# Antibody variants against a Pseudodesulfovibrio coil containing protein

Target, a coil containing protein from Pseudodesulfovibrio: MNENAKIRELEAQVKRLQKDCAEAYQAFGHLSYYFDDDECKDCEKILDNLAAAANGDPRPHDDLHPWPRGKLTYVPDDEE

Starting Fv, heavy (HC) and light (LC) chains, each numbered sequentially: VH: EVQLQQSGPVLVKPGASVKISCKASGYTFTDYFMHWVRQSNGKSLEWIGRIYPKPGRASYKHNFKDKASLTVDKSSSTAYMELHSLTSEDSAVYYCARESLDYWGQGTTLTVSS VL: QAVVTQESALTTSPGETVTLTCRSSTGAISAVVLVNWVQEKPDHLFTGLIAGRTNRLPGVPARFSGSLIGDKAALTITGAQTEDEAIYFCALDDIRDVVFGGGTKLTVL

Here is the predicted structure of the unmutated complex.
């Protein structure tokens, strides 16, 4: 694969991912109506990040809480 | 066929509240956002907000969040908009419109007069 | 917030192709923004034409098409007819806010 063909392939992959982010933006926006402000504190920031990704822009928010909130810890089954 | 039938014209004094209804038929009411929009002086359209009937939750344009309250009654497929603390500047024709703004009610004329 | 601008008026003739435009004050229309086109006919008769930029709604004549042209959304009427005389609004919907353009009065002579 020559350099120009690889560039075109990568550009197509980026456009597909940008489209996926735009669709996720709309889907998440609809789903956010199921939650009140306390249940989705980062909804606006997530929408901003998806919009930036869909447009090929830098990520605006690095301070999101990951899901699940906090760290994941293995919890052994003590009661089996 | 999809139809949105709105309640009739309203004449009220400043400071009053009113509740406008929008009865939907011909589709699954809970599957679509319902928008509320007003048109002043037969000119510009202003988006007031929308409600998603399934969860019953609404969002509002910032300048309308203290003016309007959107609700639904899923059992009657009816959307409602209550307008508060009316002034003469709220005189307009108010519309409900289904998601994607595809089907519109016939409009409800609100006149706020001393 | 964003201001959405449309031509205030356009005149065309039956059989001509006319394009109405819809421009955001923030520049190019973001990939996440849905563009809806709505027709207002006399006595406040509002009907949707285009949803989500390009999707013609059921019952809308095929002469109506939606697209993006440069930084703008566009509604094209290919072969305008006298019954197309109306006011046309675009609405930009980013799921959080909806902004209507000022409307274009289309005259067909």

All structures and binding effects here were predicted, not measured.

## 1. HC 55 and LC 32

Against the starting reference, HC proline 55 to methionine with LC valine 32 to isoleucine likely lost on binding. In CDR-H2, Pro55 had rested against target Tyr33 and Tyr34, whereas flexible methionine reached only Tyr34. In CDR-L1, Ile32 still packed against target Ala22, Tyr25 and Ala51 but lost the backbone hydrogen bond to Gln26.

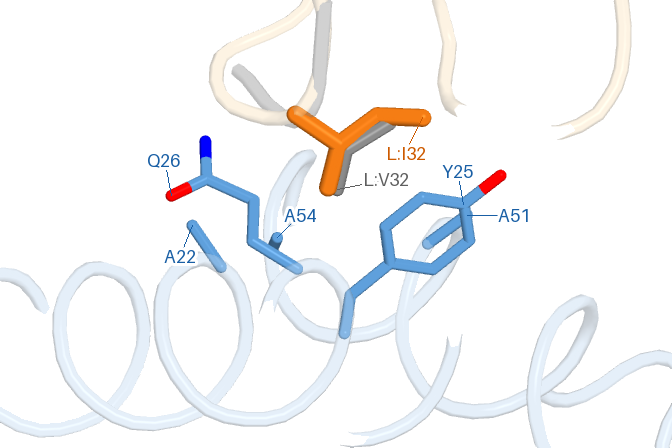
LC valine 32 (gray) to isoleucine (orange), with target Ala22, Tyr25, Gln26, Ala51 and Ala54 (blue). Throughout, dashed lines are the polar contacts of just the one model drawn; some don't hold up in repeat predictions, and the text doesn't count them.

## 2. HC 57 and LC 34

HC arginine 57 to lysine with LC leucine 34 to valine brought a predicted improvement in binding and became the reference. Arg57 in CDR-H2 had spread across target Tyr33 through Asp36, hydrogen bonding to the Tyr34 backbone. Lysine touched Tyr33 and bonded to the Phe35 backbone instead, perhaps suiting this helix-to-loop junction better. LC Val34, like leucine, met target Gln26.

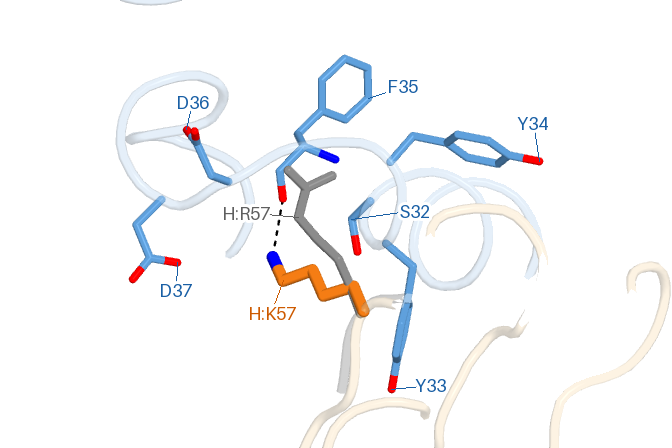
HC arginine 57 to lysine, beside target Ser32 through Asp37.

## 3. HC 33 and HC 50

The candidate with HC phenylalanine 33 to tryptophan and arginine 50 to serine engaged the modelled target less strongly than the reference. Tryptophan preserved the CDR-H1 packing against target His30 and Tyr33. Serine, probably too short, gave up arginine's hydrogen bond and packing with target Tyr33. HC Glu99 also lost its bond to target His30.

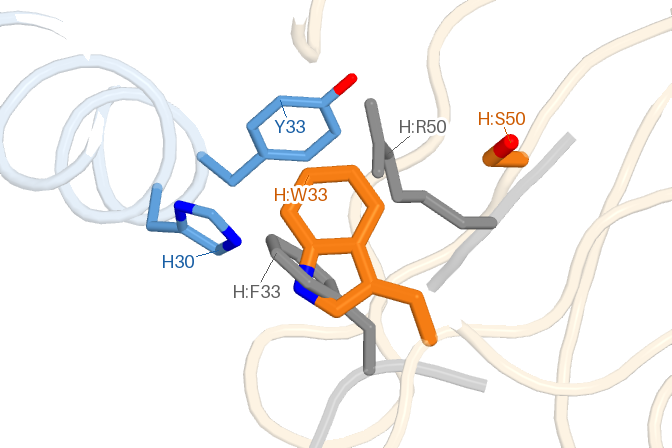
HC phenylalanine 33 to tryptophan and arginine 50 to serine, near target His30 and Tyr33.

## 4. LC 32 and LC 95

With LC valine 32 to isoleucine and isoleucine 95 to serine, predicted binding went down. Position 32 kept its contacts. In CDR-L3, Ile95 had covered target Tyr25, Gly29 and His30, but serine reached only Tyr25. Glycine leaves a hollow on a helix face, which a small polar residue probably filled poorly.

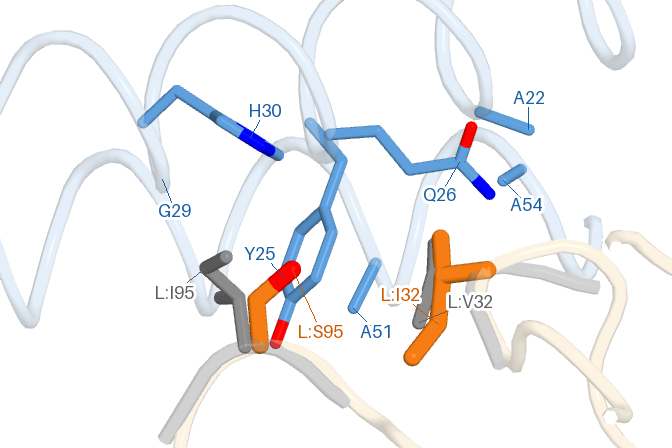
LC valine 32 to isoleucine and isoleucine 95 to serine, near target Tyr25, Gly29 and His30.

## 5. HC 59 and HC 99

HC serine 59 to isoleucine with glutamate 99 to aspartate left predicted binding about level, and the reference stayed. Isoleucine packed against target Tyr33 without serine's hydrogen bond, while the shorter aspartate in CDR-H3 no longer reached target His30. Neither bond appeared essential, though nonpolar packing may have compensated.

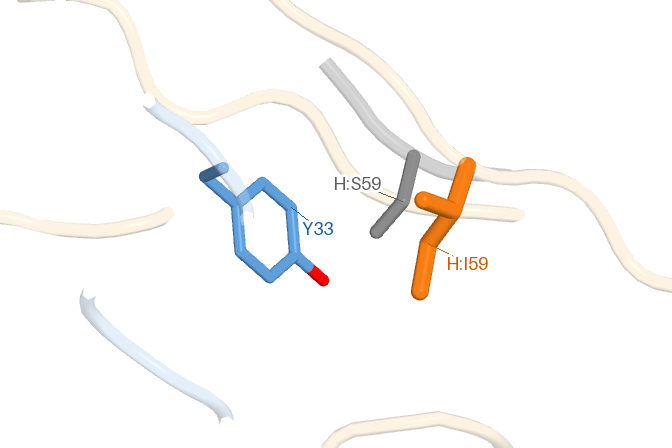
HC serine 59 to isoleucine, beside target Tyr33.

## 6. HC 57 and LC 94

The candidate with HC lysine 57 to glutamine and LC aspartate 94 to isoleucine seemed, in the model, to bind less strongly. Glutamine touched target Tyr33 and Asp36 but dropped the Phe35 backbone bond. Losing a positive charge beside this acidic stretch may have mattered. LC Ile94 kept the backbone bond to target Tyr25.

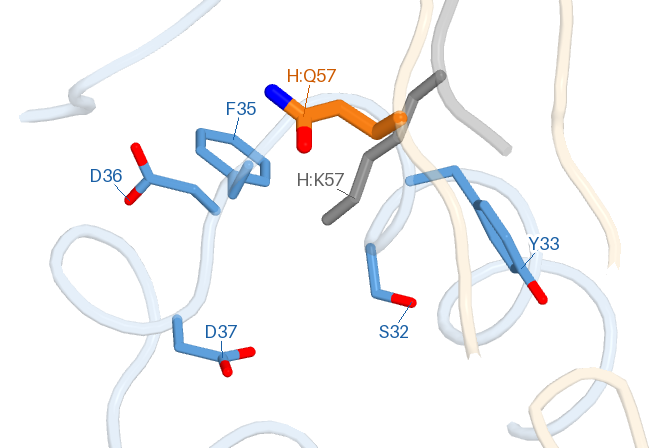
HC lysine 57 to glutamine, near target Tyr33, Phe35, Asp36 and Asp37.

## 7. HC 50 and LC 96

HC arginine 50 to glycine with LC arginine 96 to serine likely lost heavily on binding. Glycine abandoned target Tyr33. LC Arg96 had formed a salt bridge with target Asp48, bonded to the Glu44 backbone and lain against Leu47, whereas serine only grazed Tyr33. Lost charge pairing and lost packing plausibly both contributed.

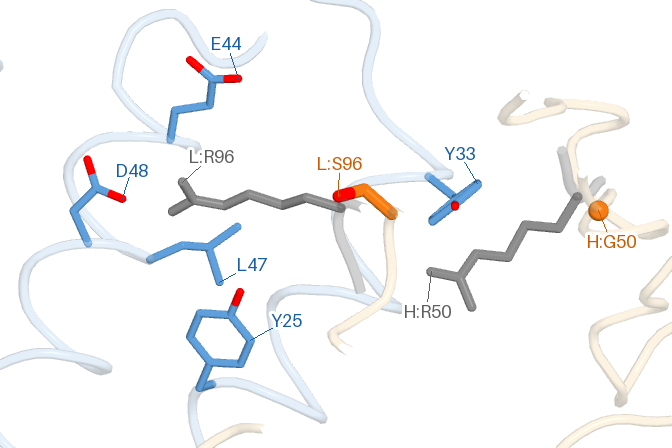
LC arginine 96 to serine and HC arginine 50 to glycine, near target Tyr33, Glu44, Leu47 and Asp48.

## 8. LC 93 and LC 94

Introducing LC aspartate 93 to glutamine and aspartate 94 to glutamate gave a decline in computed binding. Position 93 lost its faint contact with target Gln26, and Glu94 bonded to target Tyr25 through its side chain instead of its backbone. The longer residues may have unsettled CDR-L3, but these small differences explained little.

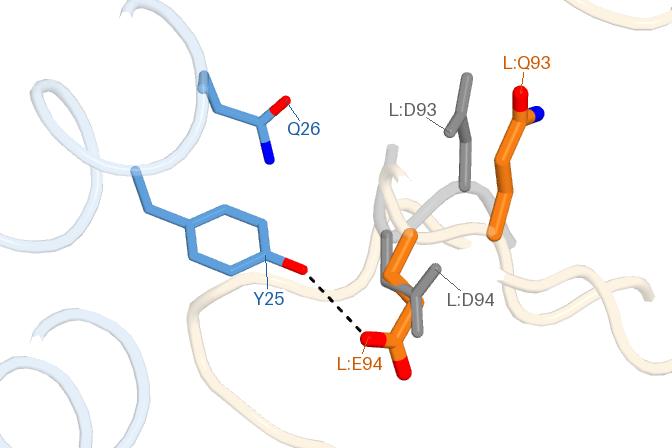
LC aspartate 93 to glutamine and aspartate 94 to glutamate, near target Tyr25 and Gln26.

## 9. LC 32 and LC 95

The candidate with LC valine 32 to leucine and isoleucine 95 to serine was predicted to engage the target far less strongly. Ser95 again reached only target Tyr25. Leu32 added target Ala54 but lost the Gln26 bond, and LC Ala31 came away from target Ala54 and Asn55. Candidate 4 differed only at position 32 and suffered less, suggesting that beta-branched isoleucine fitted better than leucine.

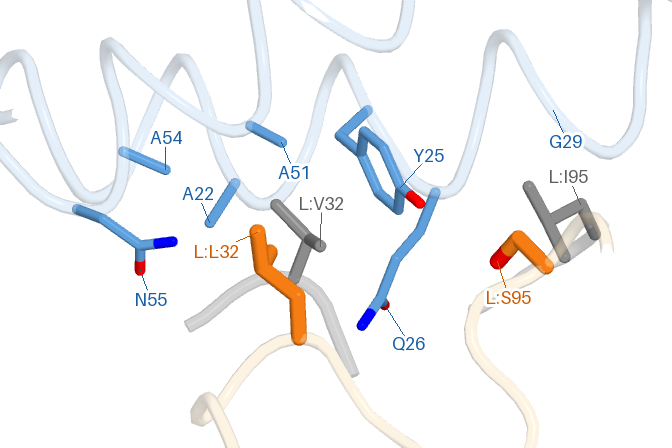
LC valine 32 to leucine and isoleucine 95 to serine, near target Tyr25, Gly29, Ala54 and Asn55.

## 10. LC 31 and LC 94

With LC alanine 31 to lysine and aspartate 94 to methionine, modelled binding fell. Both kept their backbone bonds, to target Asn55 and Tyr25 respectively. Lysine lost alanine's packing against target Ala54, a spot that may suit a small side chain. Farther off, HC Lys57 traded its bond to target Phe35 for a salt bridge with Asp36.

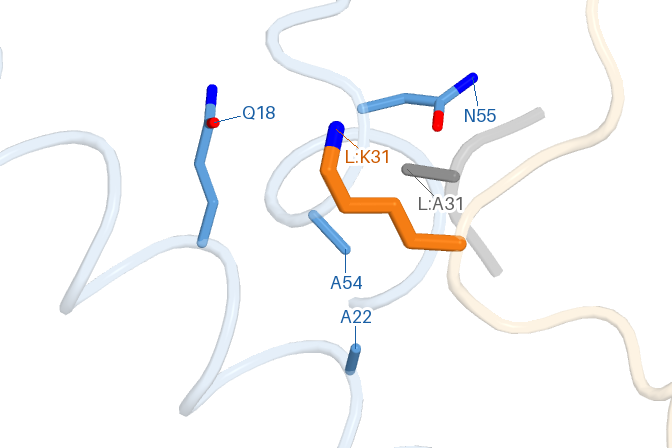
LC alanine 31 to lysine, near target Gln18, Ala22, Ala54 and Asn55.

## 11. HC 52 and LC 93

HC tyrosine 52 to tryptophan with LC aspartate 93 to phenylalanine made the binder much weaker in the prediction. Tryptophan added target His30 to the packing against Tyr33 and Tyr34, but HC Arg50, Lys54 and Glu99 lost contacts, possibly through crowding. LC Phe93 had no lasting contact, where aspartate had brushed target Gln26.

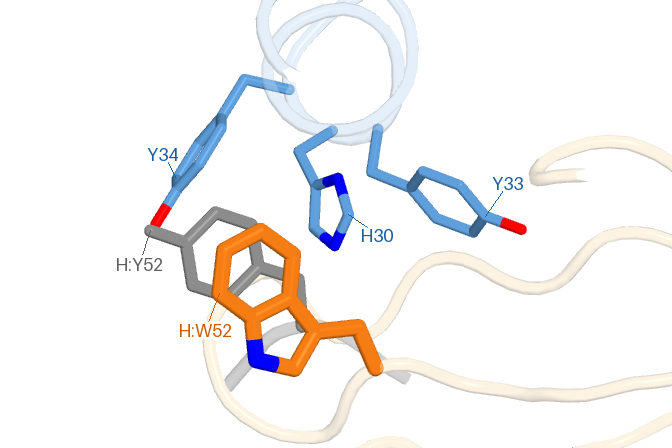
HC tyrosine 52 to tryptophan, near target His30, Tyr33 and Tyr34.

## 12. HC 55 and HC 59

The candidate with HC proline 55 to methionine and serine 59 to tyrosine appeared weaker than the reference in computed binding. Methionine retained proline's contacts this time. Tyrosine still packed against target Tyr33 but hydrogen bonded to Ser32 and Glu44 instead. The new bonds may not have offset contacts lost elsewhere, including that of LC Ile95 with target Tyr25.

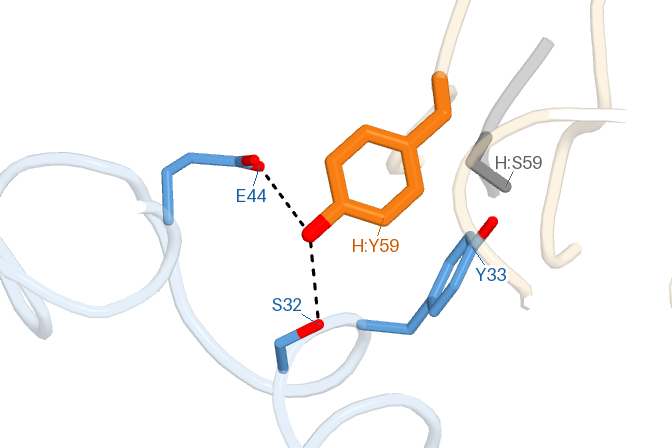
HC serine 59 to tyrosine, near target Ser32, Tyr33 and Glu44.

## 13. HC 33 and LC 32

HC phenylalanine 33 to leucine with LC valine 32 to isoleucine likely tied on binding, so the reference remained. Leucine left target Tyr33 and only skimmed His30, but HC Tyr52 gained packing and a hydrogen bond with His30, perhaps compensating. LC Ile32 kept valine's contacts, suggesting that isoleucine could be tolerated there.

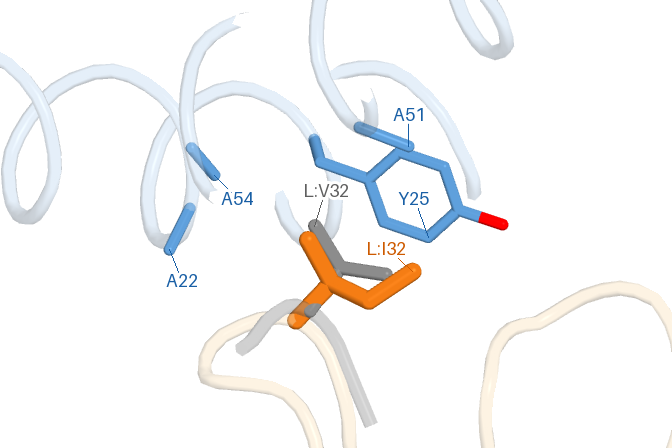
LC valine 32 to isoleucine, near target Ala22, Tyr25, Ala51 and Ala54.

## 14. HC 50 and HC 52

Introducing HC arginine 50 to valine and tyrosine 52 to histidine improved predicted binding, and this candidate became the reference. Valine gave up the hydrogen bond to target Tyr33 but, unlike serine or glycine, kept the packing. Histidine covered target Tyr33 and Tyr34 with a smaller ring. Together they may have allowed a closer fit. LC Arg96 gained packing against target Tyr25, and LC Ile95 gained contacts with target Gln26 and Tyr33, although those had also appeared in losing candidates.

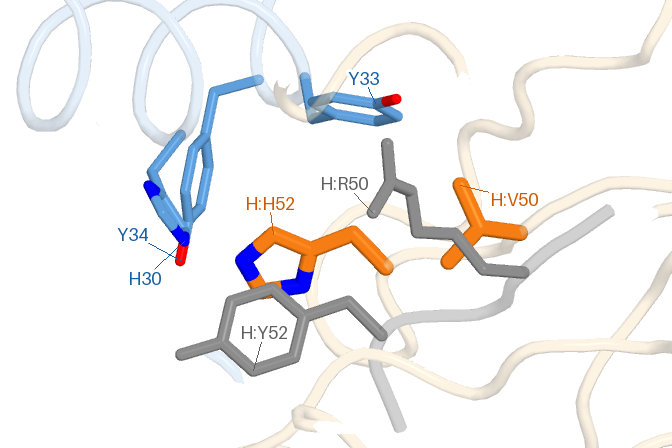
HC arginine 50 to valine and tyrosine 52 to histidine, near target His30, Tyr33 and Tyr34.

## 15. HC 57 and LC 95

The candidate with HC lysine 57 to arginine and LC isoleucine 95 to phenylalanine engaged the modelled target far less strongly. Arginine lost the salt bridge that lysine now made with target Asp37 and shifted its backbone bond from Phe35 to Tyr34. LC Phe95 lost the packing against target Tyr25 and the backbone bond to Tyr33, so a rigid ring probably fitted this hollow poorly.

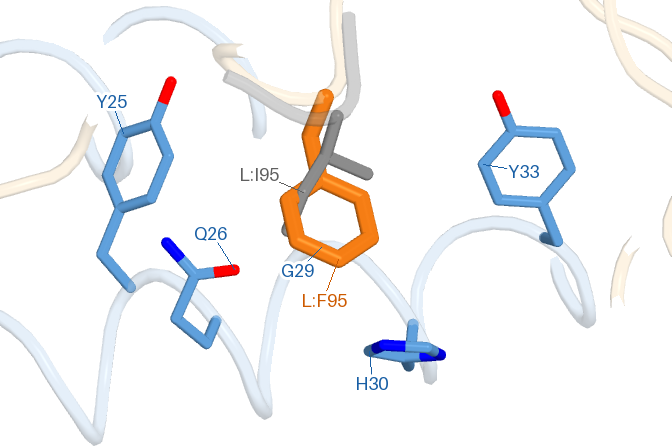
LC isoleucine 95 to phenylalanine, near target Tyr25, Gln26, Gly29, His30 and Tyr33.

## 16. HC 57 and LC 34

With HC lysine 57 to arginine and LC valine 34 to leucine, reversing candidate 2, predicted binding dropped. Arginine packed more broadly and paired with target Glu39, but gave up lysine's links to Asp37 and the Phe35 backbone. Either residue at LC 34 hardly met target Gln26, which pointed toward position 57 without isolating it.

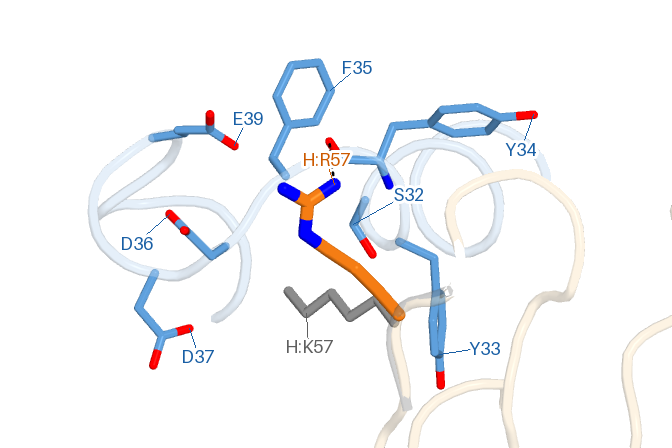
HC lysine 57 to arginine, near target Tyr33 through Asp37 and Glu39.

## What the predictions favored

Candidate 14 was best overall, carrying HC Val50, His52 and Lys57 with LC Val34. It was predicted to bind far better than the start, with moderate confidence in the modelled interface.

Final sequence: VH: EVQLQQSGPVLVKPGASVKISCKASGYTFTDYFMHWVRQSNGKSLEWIGVIHPKPGKASYKHNFKDKASLTVDKSSSTAYMELHSLTSEDSAVYYCARESLDYWGQGTTLTVSS VL: QAVVTQESALTTSPGETVTLTCRSSTGAISAVVVVNWVQEKPDHLFTGLIAGRTNRLPGVPARFSGSLIGDKAALTITGAQTEDEAIYFCALDDIRDVVFGGGTKLTVL

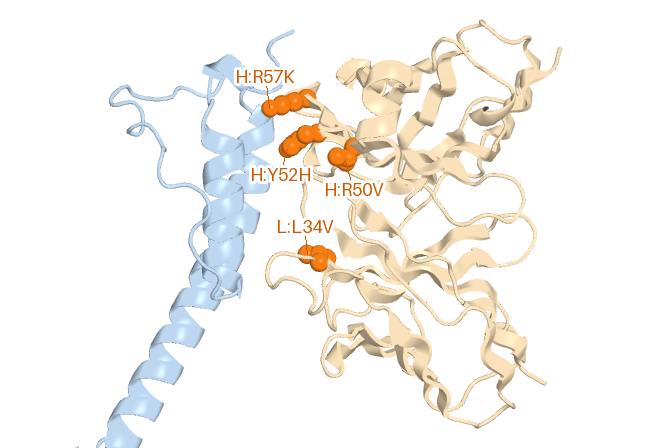
The final complex, with the target pale blue, the binder pale orange and side chains differing from the start as orange spheres.

Because changes came in pairs, most single-position preferences remained inferences. Around target Tyr33 and Tyr34, the predictions favored compact packing from HC Val50, His52 and Pro55, supported by HC Phe33, Lys54 and Ser59. The acidic stretches suited positive charges: HC Lys57 near target Asp37, and LC Arg96 near target Glu44 and Asp48.

Along the target helices, the predictions favored aliphatic side chains: LC Ile95 over Tyr25 and Gly29, LC Val32 against Ala22 and Ala51, and LC Ala31 beside Ala54. Backbone bonds from LC 31, 32, 94 and 95 accompanied this packing.

Changes to avoid included those in the largest predicted losses: serine at LC 95 or 96, glycine at HC 50, leucine at LC 32, tryptophan at HC 52 and phenylalanine at LC 93 or 95. Extra bulk or new hydrogen bonds did not reliably help. The predictions favored side chains just large enough to cover their patch without displacing their neighbors.